# Designing a minibinder for Paragonimus dynein light chain

The target is a dynein light chain from Paragonimus.

Target sequence: MQDNSSHELNSETAFIELNEMPVGMQADAVRFTVDAMNKNHDEGIVAAYVKRVFDRTYEPSWHCVVGRNFGSCVGHEGRSFTYFYLRENAVLLFKCG

Starting minibinder: MYYDVTEDELRAEFPGYDVDITQDGDEATIRLVRPGSPEVLVLYFVRIDDGWLLRAIRIEPKQ

The two are predicted to dock like this:
Amino acid sequence: MQDNSSHELNSETAFIELNEMPVGMQADAVRFTVDAMNKNHDEGIVAAYVKRVFDRTYEPSWHCVVGRNFGSCVGHEGRSFTYFYLRENAVLLFKCG
Amino acid sequence: MYYDVTEDELRAEFPGYDVDITQDGDEATIRLVRPGSPEVLVLYFVRIDDGWLLRAIRIEPKQ
């Protein structure tokens, strides 16, 4: 199987709109989202992947929304919230519960 | 809502990474490379009032 990502790996930039989490955790959020988007373009599948990996890495319960245009208002635990743009999507990720 | 980012804090958040920090006035760029990884993490900070705000994270190929 040919791996085009290592031969023509493109740069990815996430633009942070609001972040209330440690910088290492924020970097993980971006990396996991890129990984998910590289495997599937479906926003729901991307959100499920990121939520699942965050639950495994940082303890449950995380929630993730991925979409091009949505409003939101959520409560979250301290230092466990991020909202960023990547490609054509907004990504909301937070811990509650 | 602002990060108080120091070199010691960055090294603690990214154990095992090679850290290269470049600051030019109110902007700071932090390049993070973990040996064996095919990628580089680049953090872009801007000074806002009394703190640093993380405005962007770039993932790019090593080299």

All structures and outcomes here are a model's predictions, and none has been checked by experiment.

## The binder's fourth strand and the target helix

The first candidate, p.Ile57Val, gave a predicted gain over the starting design. Valine kept the backbone hydrogen bond to target Ala14 and the contact with Val30, but no longer reached Gln26 or Ala27 on the target helix. Meanwhile, binder Met1 settled against target Glu20, and binder Tyr3 against target Pro22 and Val23. The smaller side chain may have let the binder seat better. This candidate became the template, the leading design on which further mutations were made and judged.

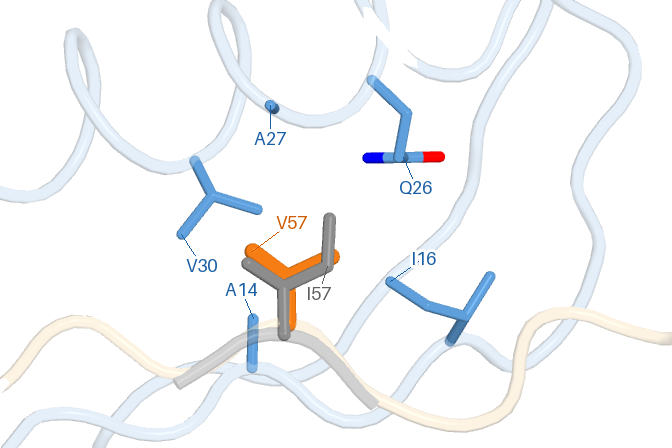
Binder p.Ile57Val near target Ala14, Ala27 and Val30, with the old side chain gray, the new one orange and target residues blue. Each close-up shows one of several predicted models, with close polar atoms joined by dashes; the text goes by what most predictions agree on, which may be fewer bonds.

With p.Leu43Ile + p.Leu54Arg + p.Ile59Lys, predicted affinity was far lower. The model could not place the binder reliably, so the new contacts are unknown. Binder Leu54 had rested against target Ile16 and Gln26, and Ile59 against Val30 and Arg31. Putting charges into these largely nonpolar contacts was a plausible cause, though no mutation was tested separately.

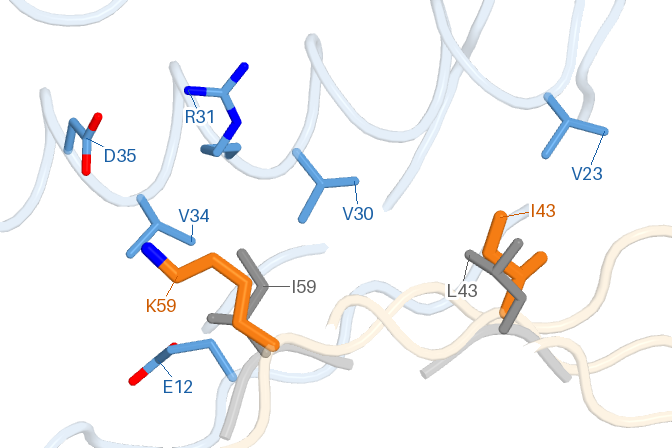
Binder p.Ile59Lys and p.Leu43Ile with target Val23, Val30 and Arg31.

For p.Ile59Leu, the predicted effect was neutral. Leucine preserved the backbone bond to target Glu12 and the contacts with Val30 and Arg31, and also reached Val34. Either hydrophobic side chain seemed to serve, and the template kept isoleucine.

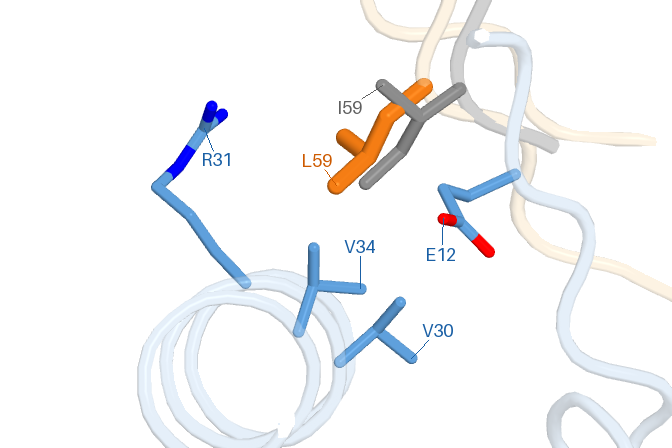
Binder p.Ile59Leu beside target Val30, Arg31 and Val34.

## Around target Val23

The mutation p.Phe14Val was predicted to destabilize the complex. The phenylalanine ring had covered target Val23, Gly24 and Ala27, whereas valine only grazed Gly24. Glycine and alanine leave a shallow patch on a helix, which probably takes a large side chain to fill.

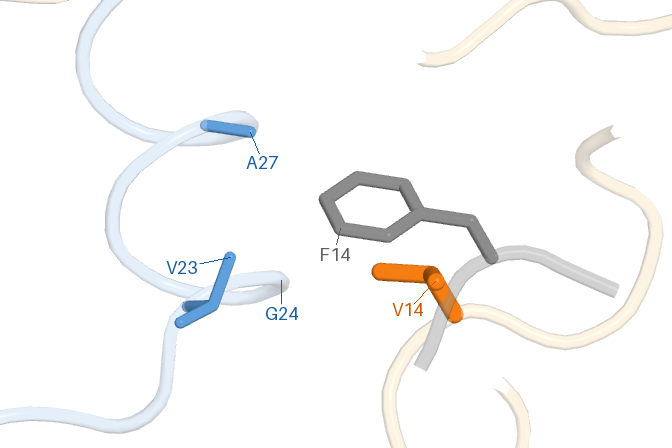
Binder p.Phe14Val facing target Val23, Gly24 and Ala27.

Next door, p.Glu13Gln left predicted affinity essentially unchanged. Like glutamate, glutamine lay against target Val23 and hydrogen-bonded to the Gly24 backbone, so the negative charge appeared unnecessary.

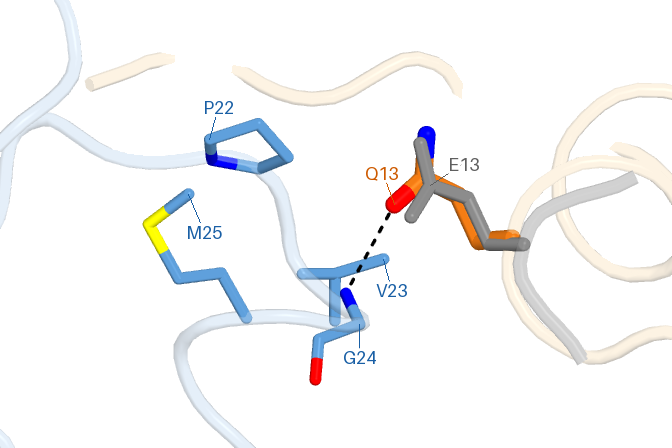
Binder p.Glu13Gln next to target Val23 and Gly24.

A predicted loss followed p.Tyr3Glu. Tyrosine had hydrogen-bonded to target Asn19 and the Met21 backbone while leaning on Pro22 and Val23. Glutamate made no lasting contact, and binder Met1 also lost its hold on target Asn19 and Glu20. Tyrosine's mix of ring and hydroxyl likely helped anchor the whole N terminus.

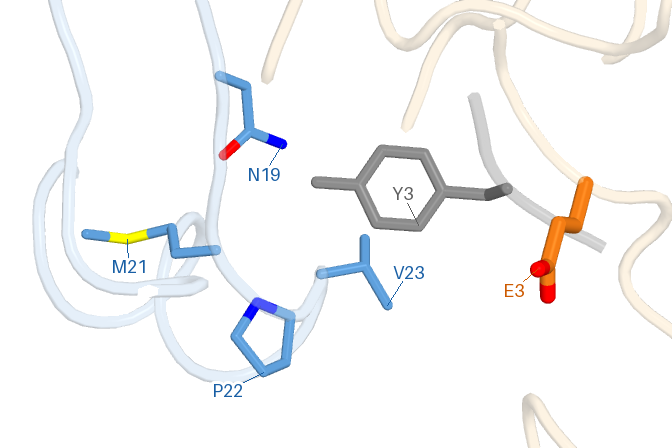
Binder p.Tyr3Glu with target Asn19, Met21, Pro22 and Val23.

## Along the target strand

Predicted affinity decreased sharply with p.Arg58Trp. Arginine had formed hydrogen bonds with target Ser11 and Thr13, while tryptophan merely rested on Thr13. Neighboring binder Ile59 lost its backbone bond to target Glu12 and its contacts with Val30 and Arg31. The rigid ring seemed to pry this end of the strand pairing apart.

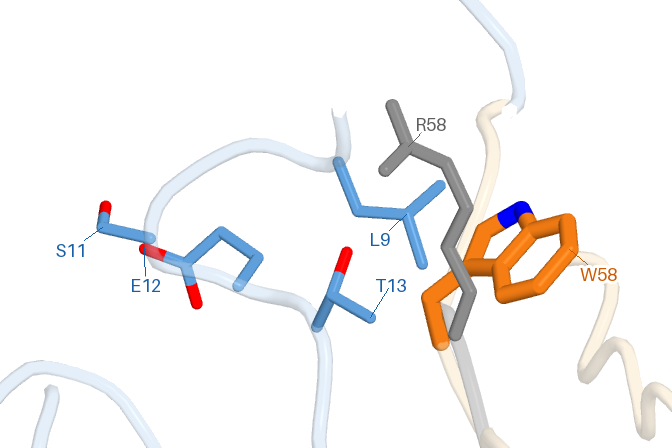
Binder p.Arg58Trp near target Ser11, Glu12 and Thr13.

The predicted effect of p.Ala56Phe was negative. Alanine had only brushed the target strand. Phenylalanine pressed against target Thr13 and Phe15, but binder Arg58 lost its hydrogen bond to target Ser11. The added bulk may have disturbed a more valuable polar contact.

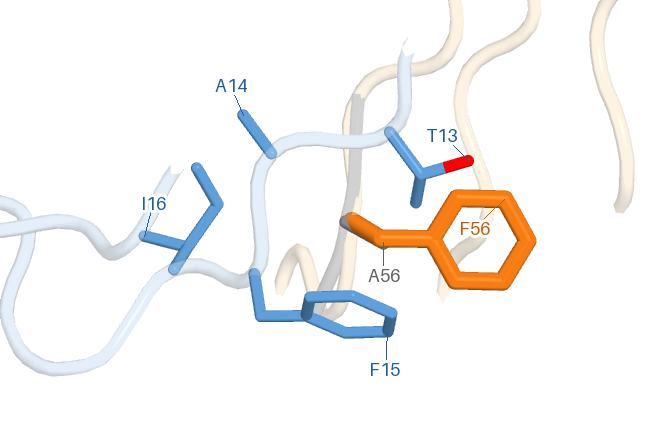
Binder p.Ala56Phe opposite target Thr13 and Phe15.

Combining p.Tyr3Gln + p.Arg55Glu + p.Ala56Arg brought a large predicted loss. Binder Gln3 had none of the tyrosine's contacts, and Met1 again let go of target Asn19 and Glu20. Binder Glu55 kept the backbone bond to target Ile16, and Arg56 met target Thr13 and Phe15. The changes at positions 3 and 56 echoed earlier losses, but their shares could not be separated.

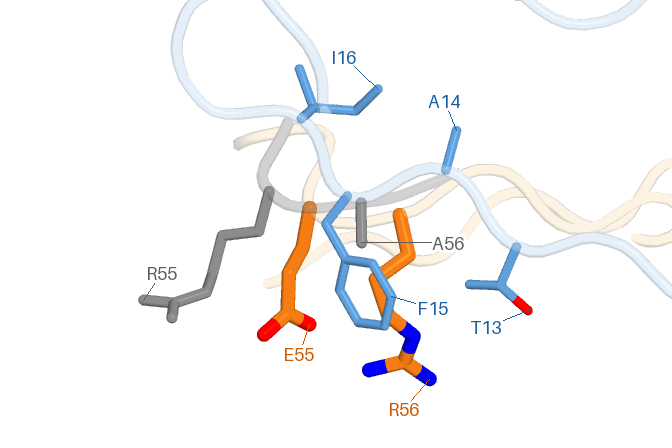
Binder p.Ala56Arg and p.Arg55Glu along target Thr13 to Ile16.

## The binder's N terminus and third strand

The candidate p.Met1Leu + p.Leu41Glu + p.Pro61Met had lower predicted affinity. Binder Met1 had made a backbone bond to target Asn19 and touched Glu20, Met21 and Arg79, whereas leucine only skimmed Asn19. Binder Glu41 still met target Ala27, placing a charge against a nonpolar surface. Binder Met61 traded proline's contact with target Leu9 for a backbone bond to Asn10, and binder Arg58 lost its bond to target Thr13. Any of these could have contributed.

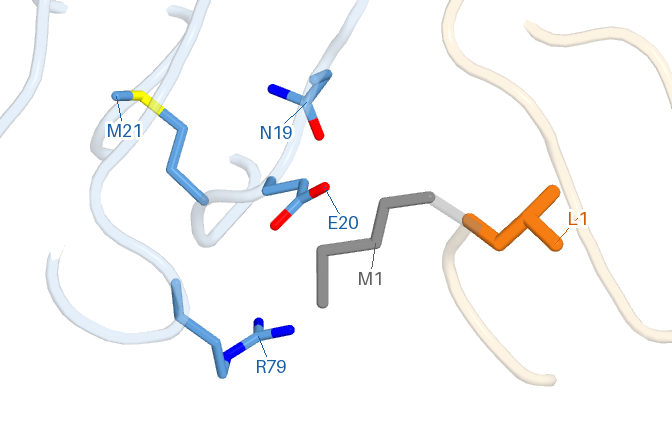
Binder p.Met1Leu with target Asn19, Glu20, Met21 and Arg79.

The candidate p.Met1Ala + p.Glu39Ile + p.Leu41Ile had higher predicted affinity. Binder Ala1 kept the backbone pairing with target Asn19, added further hydrogen bonding to it and stayed against Glu20. Binder Glu39, salt-bridged to target Arg31 in the starting design, had little contact with it in the template. Ile39 now lay against that arginine, whose long aliphatic stem can suit a hydrophobic partner. Binder Ile41 drew back from target Ala27. No single mutation could be credited, and all three passed into the new template.

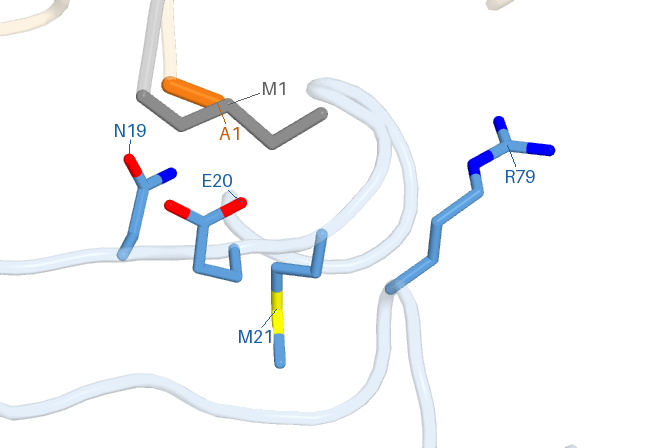
Binder p.Met1Ala with target Asn19, Glu20, Met21 and Arg79.

## The target helix and the binder's periphery

Predicted affinity held about level with p.Glu13Ala. Alanine gave up the hydrogen bond to target Gly24 and most of the contact with Val23, suggesting that those interactions contributed little. The template retained glutamate.

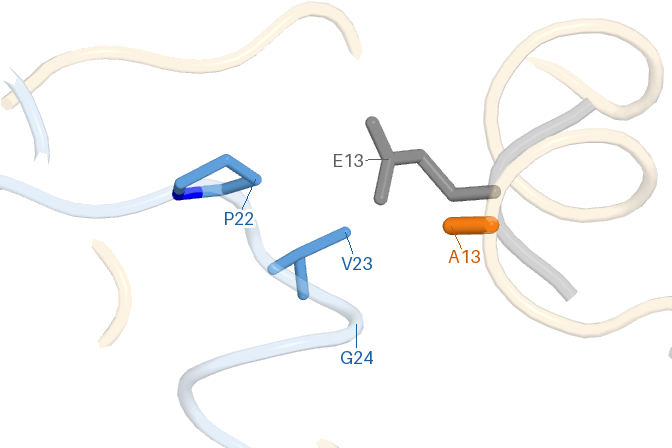
Binder p.Glu13Ala near target Val23 and Gly24.

In the model, p.Ile59Val destabilized the complex. Valine kept the backbone bond to target Glu12 but touched Val34 in place of Val30 and Arg31. Farther off, binder Ala1 lost some hydrogen bonding to target Asn19. Since leucine had been tolerated, position 59 probably needed more reach than valine offered.

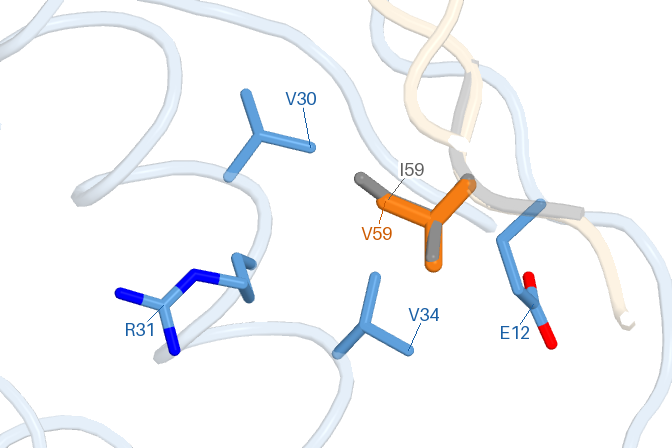
Binder p.Ile59Val beside target Val30, Arg31 and Val34.

There was no appreciable predicted effect from p.Asp24Thr, and it was not kept. Neither side chain at this position on the binder's first strand engaged the target consistently.

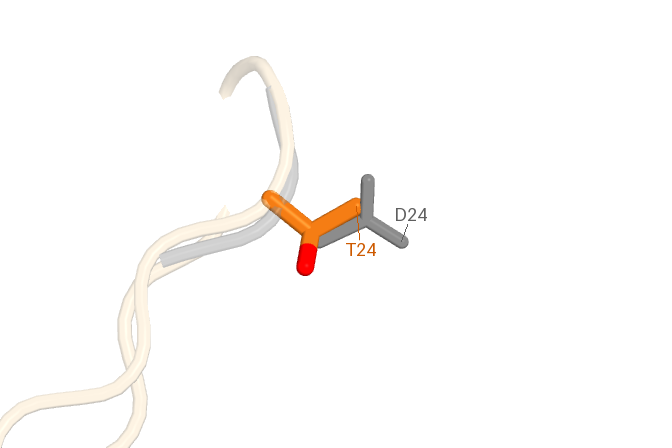
Binder p.Asp24Thr, with no target residue close enough to draw.

## The aromatic contacts and the strand pairing

Predicted affinity decreased with p.Tyr3Phe + p.Val57Ile + p.Glu60Val. Binder Phe3, lacking the hydroxyl, lost the tyrosine's contacts, and Ala1 lost its bonds to target Asn19. Binder Ile57 regained target Gln26 and Ala27 but left Ile16, while binder Val60 touched target Ser11 as glutamate had. Binder Arg58 also lost its bond to target Thr13. The result hinted that a ring alone was insufficient at position 3, although undoing the earlier gain at 57 might also explain it.

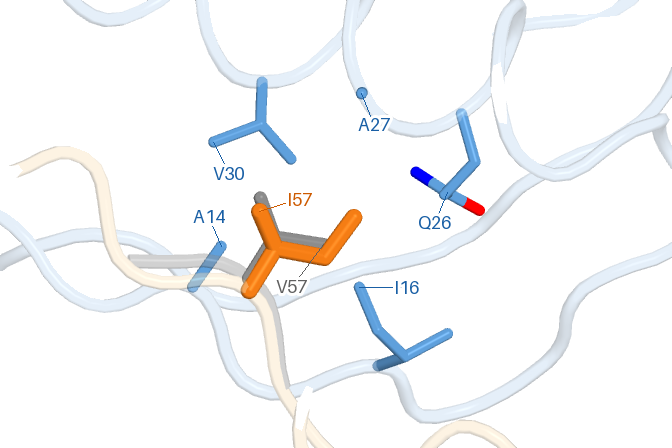
Binder p.Val57Ile among target Ile16, Gln26, Ala27 and Val30.

For p.Glu13Ile + p.Phe14Leu + p.Arg55Glu, the predicted effect was strongly negative. Binder Ile13 lost touch with the target, and Leu14 reached only Gly24 of the patch the ring had covered. Binder Glu55 kept its backbone bond to target Ile16. Losing the ring was a likely factor, but p.Arg55Glu had appeared in another large loss, and the contacts did not reveal whether its reversed charge mattered.

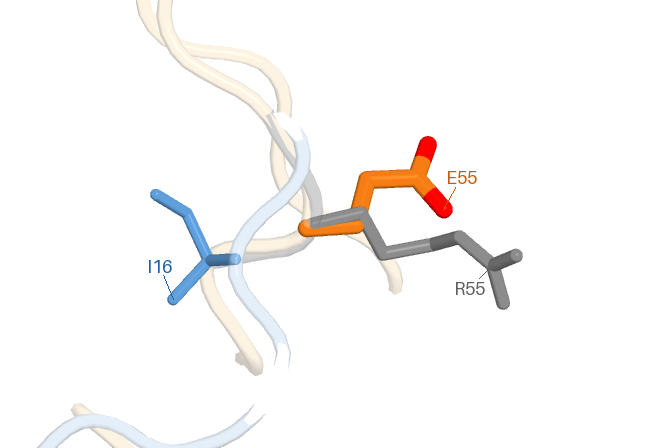
Binder p.Arg55Glu beside target Ile16.

The mutations p.Phe14Leu + p.Pro38Leu + p.Arg58Tyr lowered predicted affinity greatly. Binder Leu14 scarcely met target Gly24, and Tyr58 rested on target Thr13 without arginine's hydrogen bonds. Closer contact between binder Leu38 and target Leu9 did not compensate. The pattern resembled the single mutations at positions 14 and 58, though the combination isolated neither.

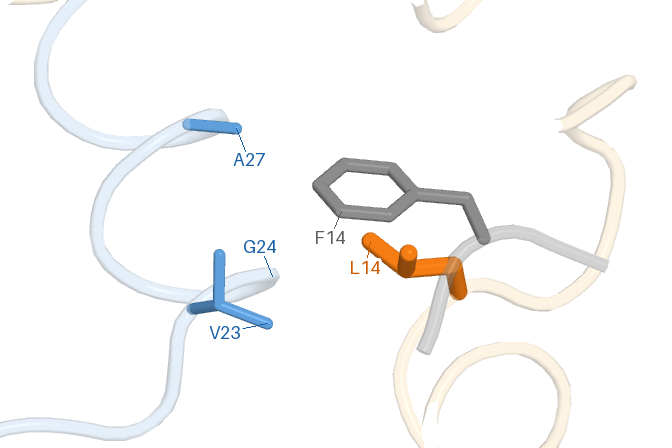
Binder p.Phe14Leu facing target Val23, Gly24 and Ala27.

## What this target wants

The best design overall carried p.Met1Ala + p.Glu39Ile + p.Leu41Ile + p.Ile57Val. Its predicted affinity was higher than the starting design's, and its interface was modelled with confidence.

Final minibinder: AYYDVTEDELRAEFPGYDVDITQDGDEATIRLVRPGSPIVIVLYFVRIDDGWLLRAVRIEPKQ

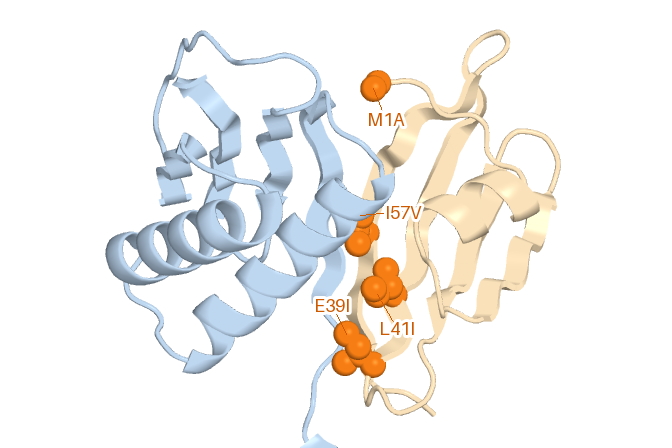
The final complex, with the target pale blue, the binder pale orange and side chains that differ from the start as orange spheres.

The predictions favored a binder strand pairing through the backbone of positions 55, 57 and 59 with target Ile16, Ala14 and Glu12. Toward the target helix, they preferred a compact valine at 57 and the longer isoleucine or leucine at 59, with Leu54 retained against target Ile16 and Gln26. Along the target strand, they favored a small residue at 56 and arginine at 58, hydrogen-bonding to target Ser11 and Thr13.

Beyond the pairing, the model preferred binder Phe14 over the shallow patch from target Val23 to Ala27, and binder Tyr3 spanning target Asn19 to Val23. Binder Ala1, Ile39 and Ile41 were favored as a set. Position 13 accepted glutamine or alanine, and position 24 accepted threonine.

The predictions argued against replacing Tyr3 or Phe14, shortening residue 59, and adding bulky rings at 56 or 58. Less certainly, because these came only in combinations, they also disfavored charges at 41, 54 and 59 and glutamate at 55.